Substitutions in a minibinder against an Actinomadura GIY-YIG nuclease family protein

The site on this GIY-YIG nuclease family protein from Actinomadura mixes helices with strands, and nonpolar side chains with charged ones. A binder, here a 71-residue minibinder, has to cover such a surface while compensating any polar groups that it removes from water. All structures and binding outcomes below are computed predictions, and none has been measured.

Target sequence: MNLDETVNVSVRFSWELMGEVILDHKGSLAFPRMQFPWDGGGVYRITGRRPIETTSAYDRRSRWFFYIGQSRDIPARLNKYRNPGPNQATNIRVNEALRAELRQGTRISLSVAREMRIKVGKEWRDLDTGSTIQRTLAESAALMQAYATEDLGDVDILNKGLDDSVDREFKDAPWP

Starting binder sequence: MEDEFEEFARFMALLRRNWRRFRRRKRKDGHPAMIVRNGNLRVRVEAETDDDGDHVVVTLTVQFYFRKRDR

Structure prediction before any mutation:
């Protein structure tokens, strides 16, 4: 039985700012248009910057927030946040949270990583955005980095409260 | 190599789903760390970020510690 095994995995993200997430004149959530040649696969990052007067260390409301996800079709995924079905609890919670932030004056932007590379051991390889496992690895790397972000002190990771899969307990994890 | 990559990806997804058990330790050397224990296995995950303006590289260092012979 090995006492000390180390695995290093690096993910290289080429983040591209797509634009702002806003409320339209009807009060509905609107994402930037992404009408360029692309299969839609990758990792997305929703970033909020709150007005300083709405922040509170006491209420645990930080200056910045992130919400991070992945999809094989990011435009379609975001449209489900914009227009959730009645039984889509996570999508409803995300829709409501972002709209509440926008009503409070938070500036929200969307970035995507369409091209990513991954290194296991010594070789960099293109990350296959068509692979659910590889997209999930990239999402996990981005989320772990966000959770472990150095003490700027003031970043909320909204996935914690909105994404049921992140809140699940680690009950019966055997040896890896 | 593809199999090891997929297994690591599944392992990371499992840890992500159970992040509440991670104990975020205070940074002393500039690298944040998360530690979880599950039975005889201890897993330490450290994330390091490098930003050169064009790319952001996140390096995850996952260390596995197995408890020898029951103590």
């Amino acid at each position: 039985m090995n006492l000390d095994e180390t695995v290093n995995v690096s993910v290289r993200f080429s983040w591209e700012l797509m634009g702002e997430v806003i409320l339209d004149h009807k009060g509905s959530l609107a994402f930037p248009r992404m009408q360029f040649p692309w299969d839609g696969g990758g990792v997305y990052r929703i970033t909020g910057r709150r007005p300083i007067e709405t922040t509170s260390a006491y209420d645990r409301r930080s200056r910045w927030f992130f919400y991070i996800g992945q999809s094989r079709d990011i435009p379609a995924r975001l449209n489900k946040y914009r227009n959730p079905g009645p039984n889509q609890a996570t999508n409803i919670r995300v829709n409501e949270a972002l709209r509440a932030e926008l009503r409070q004056g938070t500036r929200i932007s969307l970035s995507v990583a369409r091209e990513m590379r991954i290194k296991v051991g010594k070789e960099w390889r293109d990350l296959d955005t068509g692979s659910t496992i590889q997209r999930t690895l990239a999402e996990s790397a981005a989320l772990m980095q966000a959770y472990a972000t150095e003490d700027l002190g003031d970043v909320d990771i909204l996935n914690k409260g909105l994404d049921d899969s992140v809140d699940r307990e680690f009950k019966d994890a055997p040896w890896p | 190599m593809e199999d090891e990559f997929e297994e690591f990806a599944r392992f990371m997804a499992l840890l992500r789903r159970n992040w509440r058990r991670f104990r975020r330790r205070k940074r002393k050397d500039g690298h944040p760390a998360m530690i979880v224990r599950n039975g005889n296995l201890r897993v330490r995950v450290e994330a390091e970020t490098d930003d050169d303006g064009d790319h952001v590289v996140v390096t995850l260092t996952v260390q596995f510690y197995f408890r020898k012979r029951d103590r």

1. A47V changes the binder's third strand and F66H its fourth. The starting design has no reliable placement on the target, so the old contacts are unknown. With both substitutions, the binder is predicted to hold the target far more firmly, and this design becomes the current lead. V47 rests against target Q145, while H66 pairs backbones with target N2, makes a backbone hydrogen bond to target D4 and packs against it. Either substitution could be what settles the binder.

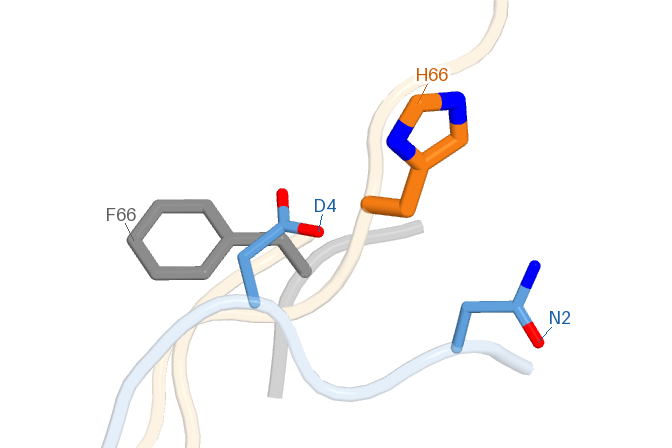
F66H near target N2 and D4, with the old binder laid onto the new pose, the old side chain gray, the new one orange and target residues blue. In every panel, a dashed line is a polar contact in that particular model; the text follows the consensus of the predictions, so the two can differ.

2. H55V replaces a fourth-strand histidine that hydrogen-bonds to target R12 and E115 and packs against R12, F13 and S14. The variant's predicted affinity is maintained, and the lead stands. Valine keeps only the packing on target R12, suggesting that the histidine's hydrogen bonds add little.

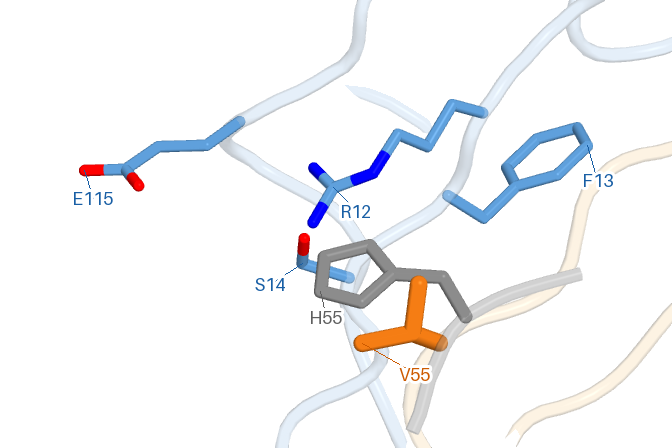
H55V with target R12, F13, S14 and E115.

3. W19M replaces a tryptophan in the binder's helix that lies against target Y147. It makes modelled binding essentially no different and is not kept. Methionine reaches target L143 and Y147, so a flexible nonpolar chain can apparently stand in for the ring.

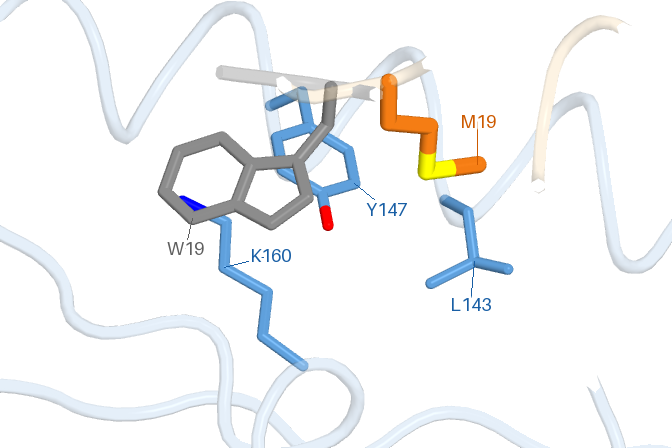
W19M with target L143, Y147 and K160.

4. L15N alters a helix residue that grazes target M144 and W175, and V56M a strand residue that pairs backbones with target F13 and touches F13 and Q145. Following both, the target is expected to be bound worse than by the current lead, which remains. M56 preserves the valine's contacts, N15 has no stable partner, and the binder shifts. Lost nonpolar surface at 15 or added bulk at 56 could be responsible.

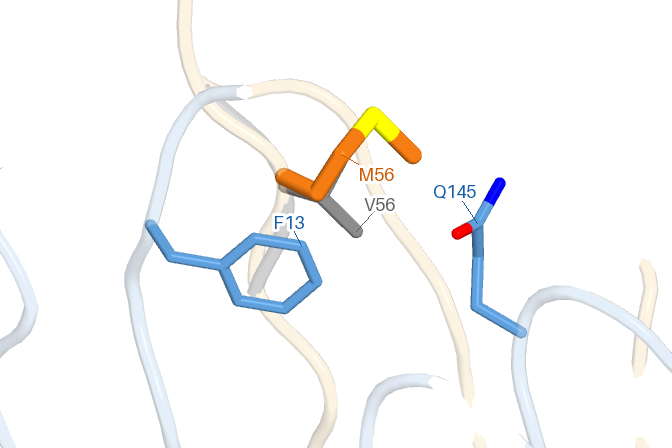
V56M with target F13 and Q145.

5. F22D replaces a loop phenylalanine resting on target M144, and H55W the histidine beside target R12, F13, S14 and E115. For predicted binding, the pair is harmful, and it is dropped. The binder can no longer be placed reliably. A carboxylate would suit the methionine poorly, but the bulky tryptophan may also interfere.

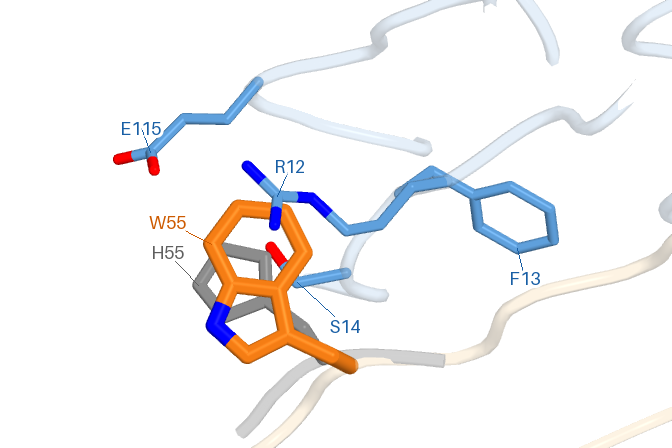
H55W with target R12, F13, S14 and E115.

6. E6D shortens a helix residue touching target I133, and R17K replaces an arginine salt-bridged to target D167. With these substitutions, the modelled binder holds the target about as firmly, and the lead is unchanged. Neither new residue has a lasting contact. Gains elsewhere, including binder F8 against target L137, may compensate.

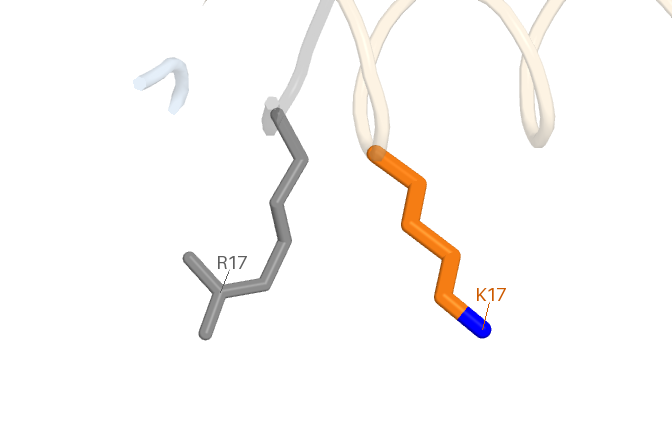
R17K, with the old binder laid onto the new pose and no target residue near enough to draw.

7. F8Y and M12R alter helix residues that contact target V7 and V9, and target L137 and S140, respectively. The variant's computed affinity is maintained, and neither substitution is carried forward. Y8 lies against target V120 and L137, while the new arginine only brushes target T136 and S140. Binder F5 loses packing as W19 and V47 gain some, plausibly an even trade.

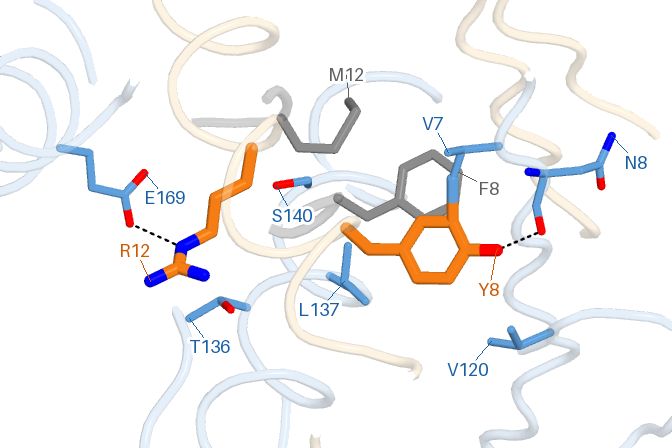
F8Y and M12R with target V7, N8, V120, T136, L137, S140 and E169.

8. R24L removes a first-strand arginine that forms a salt bridge with target E150 and a hydrogen bond to the Y147 backbone. Y65I replaces a tyrosine lying on target M1 and L3. Together they make predicted binding weaker and are discarded. L24 meets target D151, and I65 has no consistent contact. Leucine cannot complement this acidic patch, although losing the tyrosine's packing could matter as much.

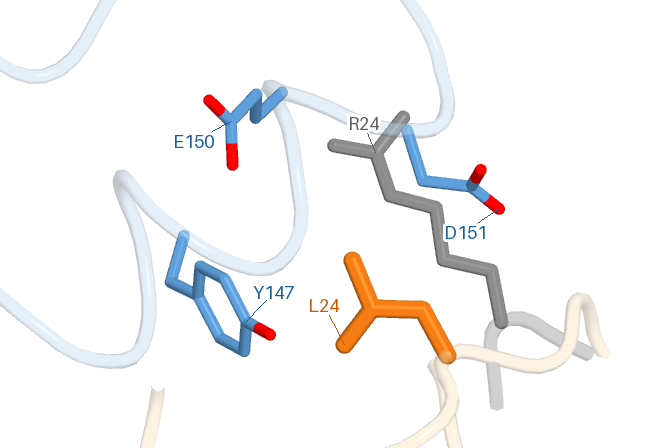
R24L with target Y147, E150 and D151.

9. N18M changes a helix residue touching target W175, and H55I the histidine bonded to target R12 and E115. Following both, the target is expected to be bound about as well as by the current lead, which stays. M18 has no steady partner and I55 only skims target R12, F13 and S14, again suggesting that the histidine's bonds are dispensable.

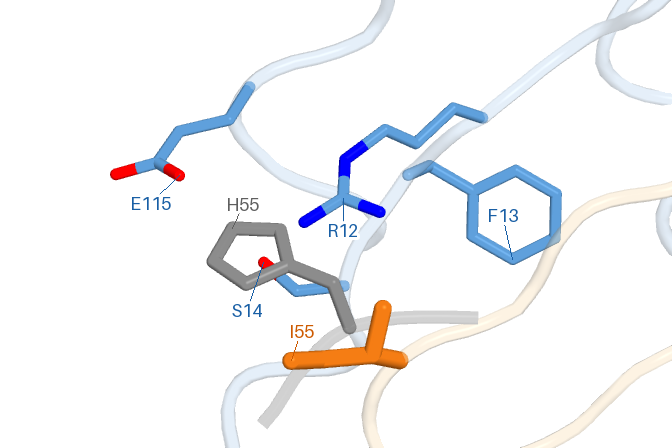
H55I with target R12, F13, S14 and E115.

10. F8L replaces the ring on target V7 and V9, and M12Q the methionine on target L137 and S140. For modelled binding, the pair is inconsequential, and it is not retained. L8 contacts target V9 and V120, while Q12 hydrogen-bonds to target T136 and S140 and packs against T136 and L137. The hydroxyl groups on this target helix probably help accommodate an amide.

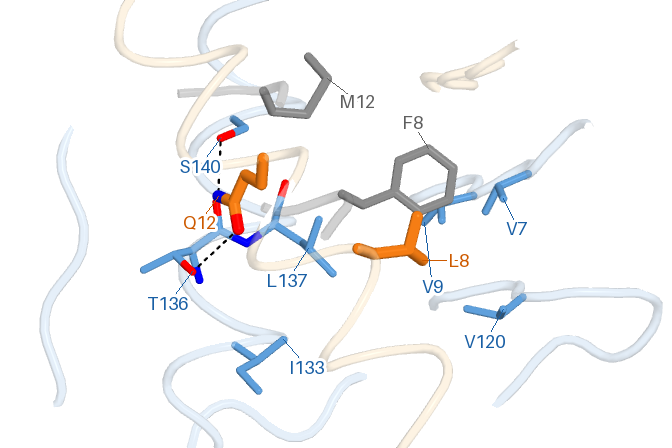
M12Q and F8L with target V7, V9, V120, I133, T136, L137 and S140.

11. R16L replaces a helix arginine that forms a salt bridge with target E139, hydrogen-bonds to target S140 and lies along S140, L143 and M144. With R16L, the binder is predicted to hold the target more firmly, making this the current lead. Leucine packs against target S140 and M144, and binder E6 gains a hydrogen bond to target Q134. Covering this surface without the cost of desolvating a charge may outweigh the lost salt bridge.

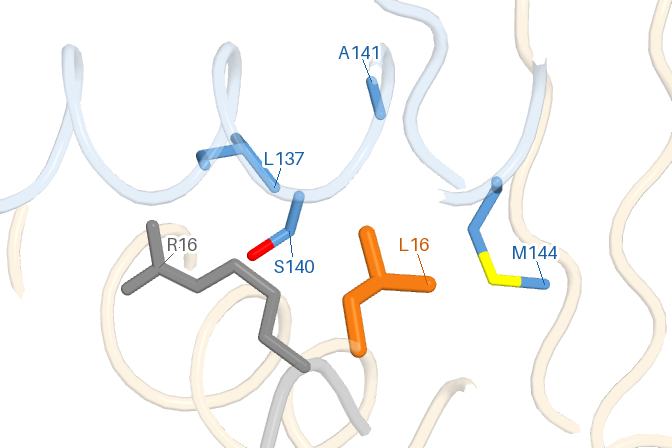
R16L with target L137, S140, A141 and M144, the old binder laid onto the new pose.

12. M12I changes a methionine now touching target V7 and V9, and H66R the histidine paired with the target N2 backbone. The variant's predicted affinity increases, and both substitutions enter the lead. I12 contacts target V9 and L137. R66 keeps the backbone pairing and adds packing and a salt bridge with target D4. The gain could reflect nonpolar fit, charge pairing or both.

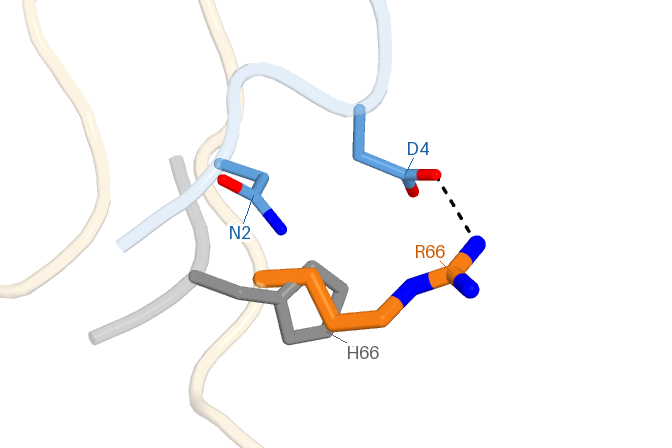
H66R with target N2 and D4.

13. F64H replaces a fourth-strand phenylalanine that pairs backbones with target D4 and E5 and rests on E5. It makes computed binding weaker and is not adopted. H64 touches target L3 and keeps the bond to target E5, but loses the one to D4. The smaller, more polar ring may support the strand pairing less well.

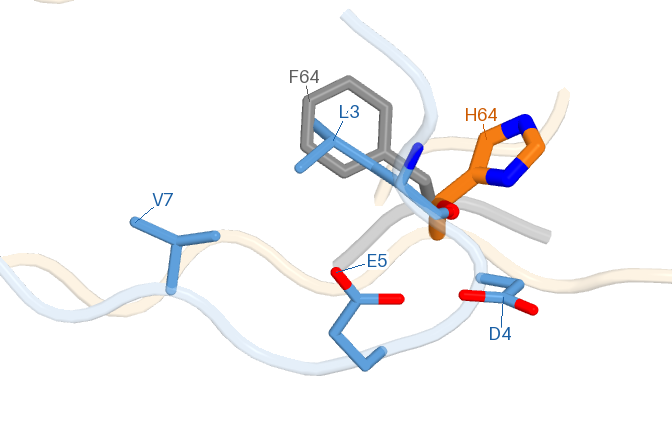
F64H with target L3, D4, E5 and V7.

14. F8L alters the ring now against target V7, V9 and V120, and L15E the leucine on target W175. Following both, the target is expected to be bound far worse than by the current lead, which is retained. L8 keeps only target V7, E15 still touches target W175, and binder W19 and F22 lose nonpolar contacts. Since F8L is tolerated in design 10, the charge at 15 is the likelier cause, though it is not tested alone.

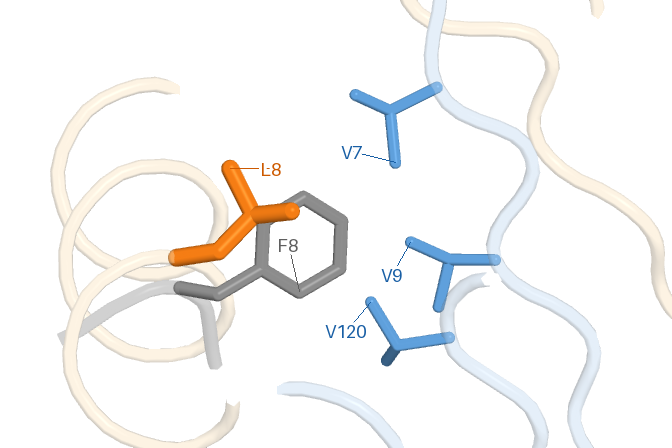
F8L with target V7, V9 and V120.

15. L41Y changes a third-strand leucine with no regular target contact, and T61N a threonine hydrogen-bonded to target N8. For predicted binding, the pair is harmful, and the lead stands. Y41 reaches target W175 and N61 keeps the hydrogen bond, while binder V56 and R66 lose some packing. These contacts do not clearly explain the decline.

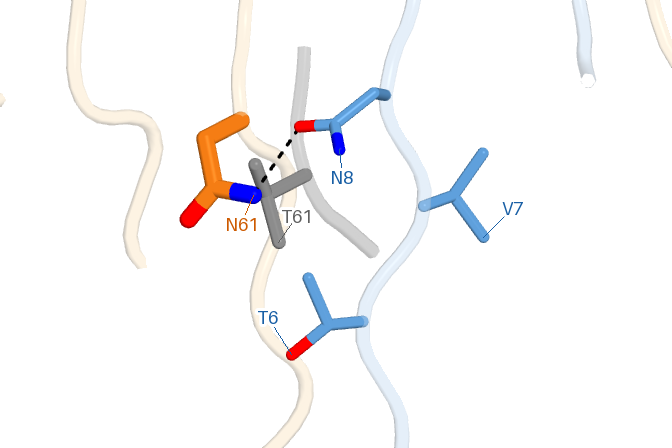
T61N with target T6, V7 and N8.

16. A13E replaces a helix alanine against target T136 and L137, and L60E a leucine paired with the target V9 backbone. With both, the modelled binder holds the target less firmly, so neither is kept. E13 loses the alanine's contacts, while E60 retains the pairing and hydrogen-bonds to target S140. That bond probably cannot repay the cost of placing carboxylates near nonpolar surface.

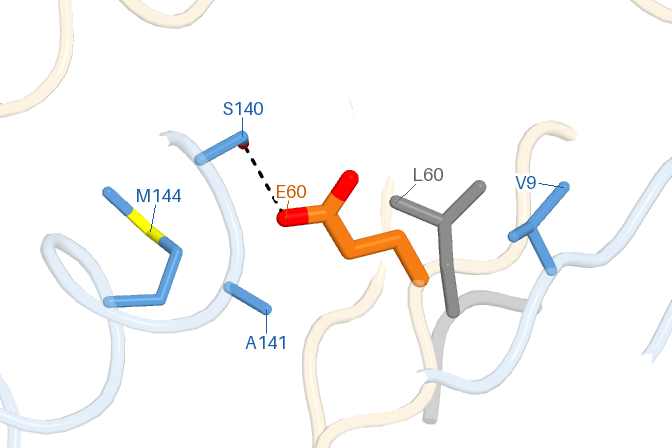
L60E with target V9, S140, A141 and M144.

17. V62L enlarges a fourth-strand residue paired with the target V7 backbone. The variant's predicted affinity increases, and it becomes the current lead. L62 makes the same backbone bond, while binder R20 gains packing on target K160 and a salt bridge with target D167. The local contacts do not explain the gain, though leucine may subtly reposition the binder's helix.

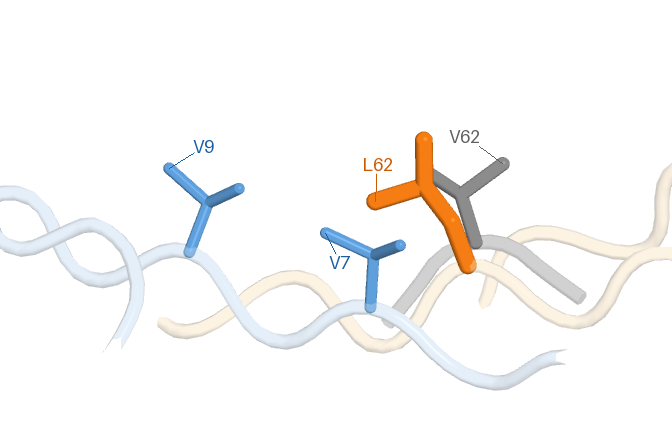
V62L with target V7 and V9.

Design 17 is the best overall. It carries M12I, R16L, A47V, V62L and F66R, has a confidently modelled interface, and is predicted to bind far better than the starting design.

Final binder sequence: MEDEFEEFARFIALLLRNWRRFRRRKRKDGHPAMIVRNGNLRVRVEVETDDDGDHVVVTLTLQFYRRKRDR

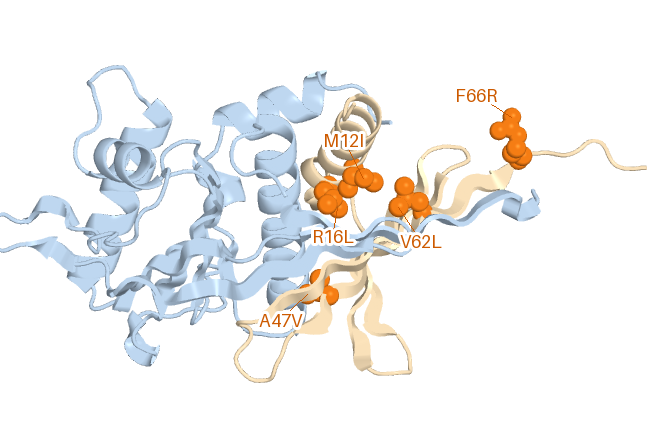
The final complex, with the target pale blue, the binder pale orange and side chains that differ from the start as orange spheres.

The predictions favor a binder that pairs its backbone, from position 54 to 66, with the target's N2 to W15 segment. Along this stretch they prefer leucine to valine at 62 and phenylalanine to histidine at 64. Arginine at 66, beside target D4, and valine at 47, against target Q145 and A148, belong to improved designs, although neither is tested alone. Binder position 55 accepts histidine, valine or isoleucine.

The binder's helix carries much of the remaining interface, and the favored side chains are mostly nonpolar: isoleucine at 12 against target L137, leucine at 15 against target W175, leucine at 16 against target M144, and tryptophan or methionine at 19 against target Y147. Binder R20 and R24 complement target D167, E150 and D151. On the less certain evidence of paired substitutions, the predictions argue against a polar residue at binder position 15, carboxylates at 13, 22 or 60, and giving up R24 and Y65.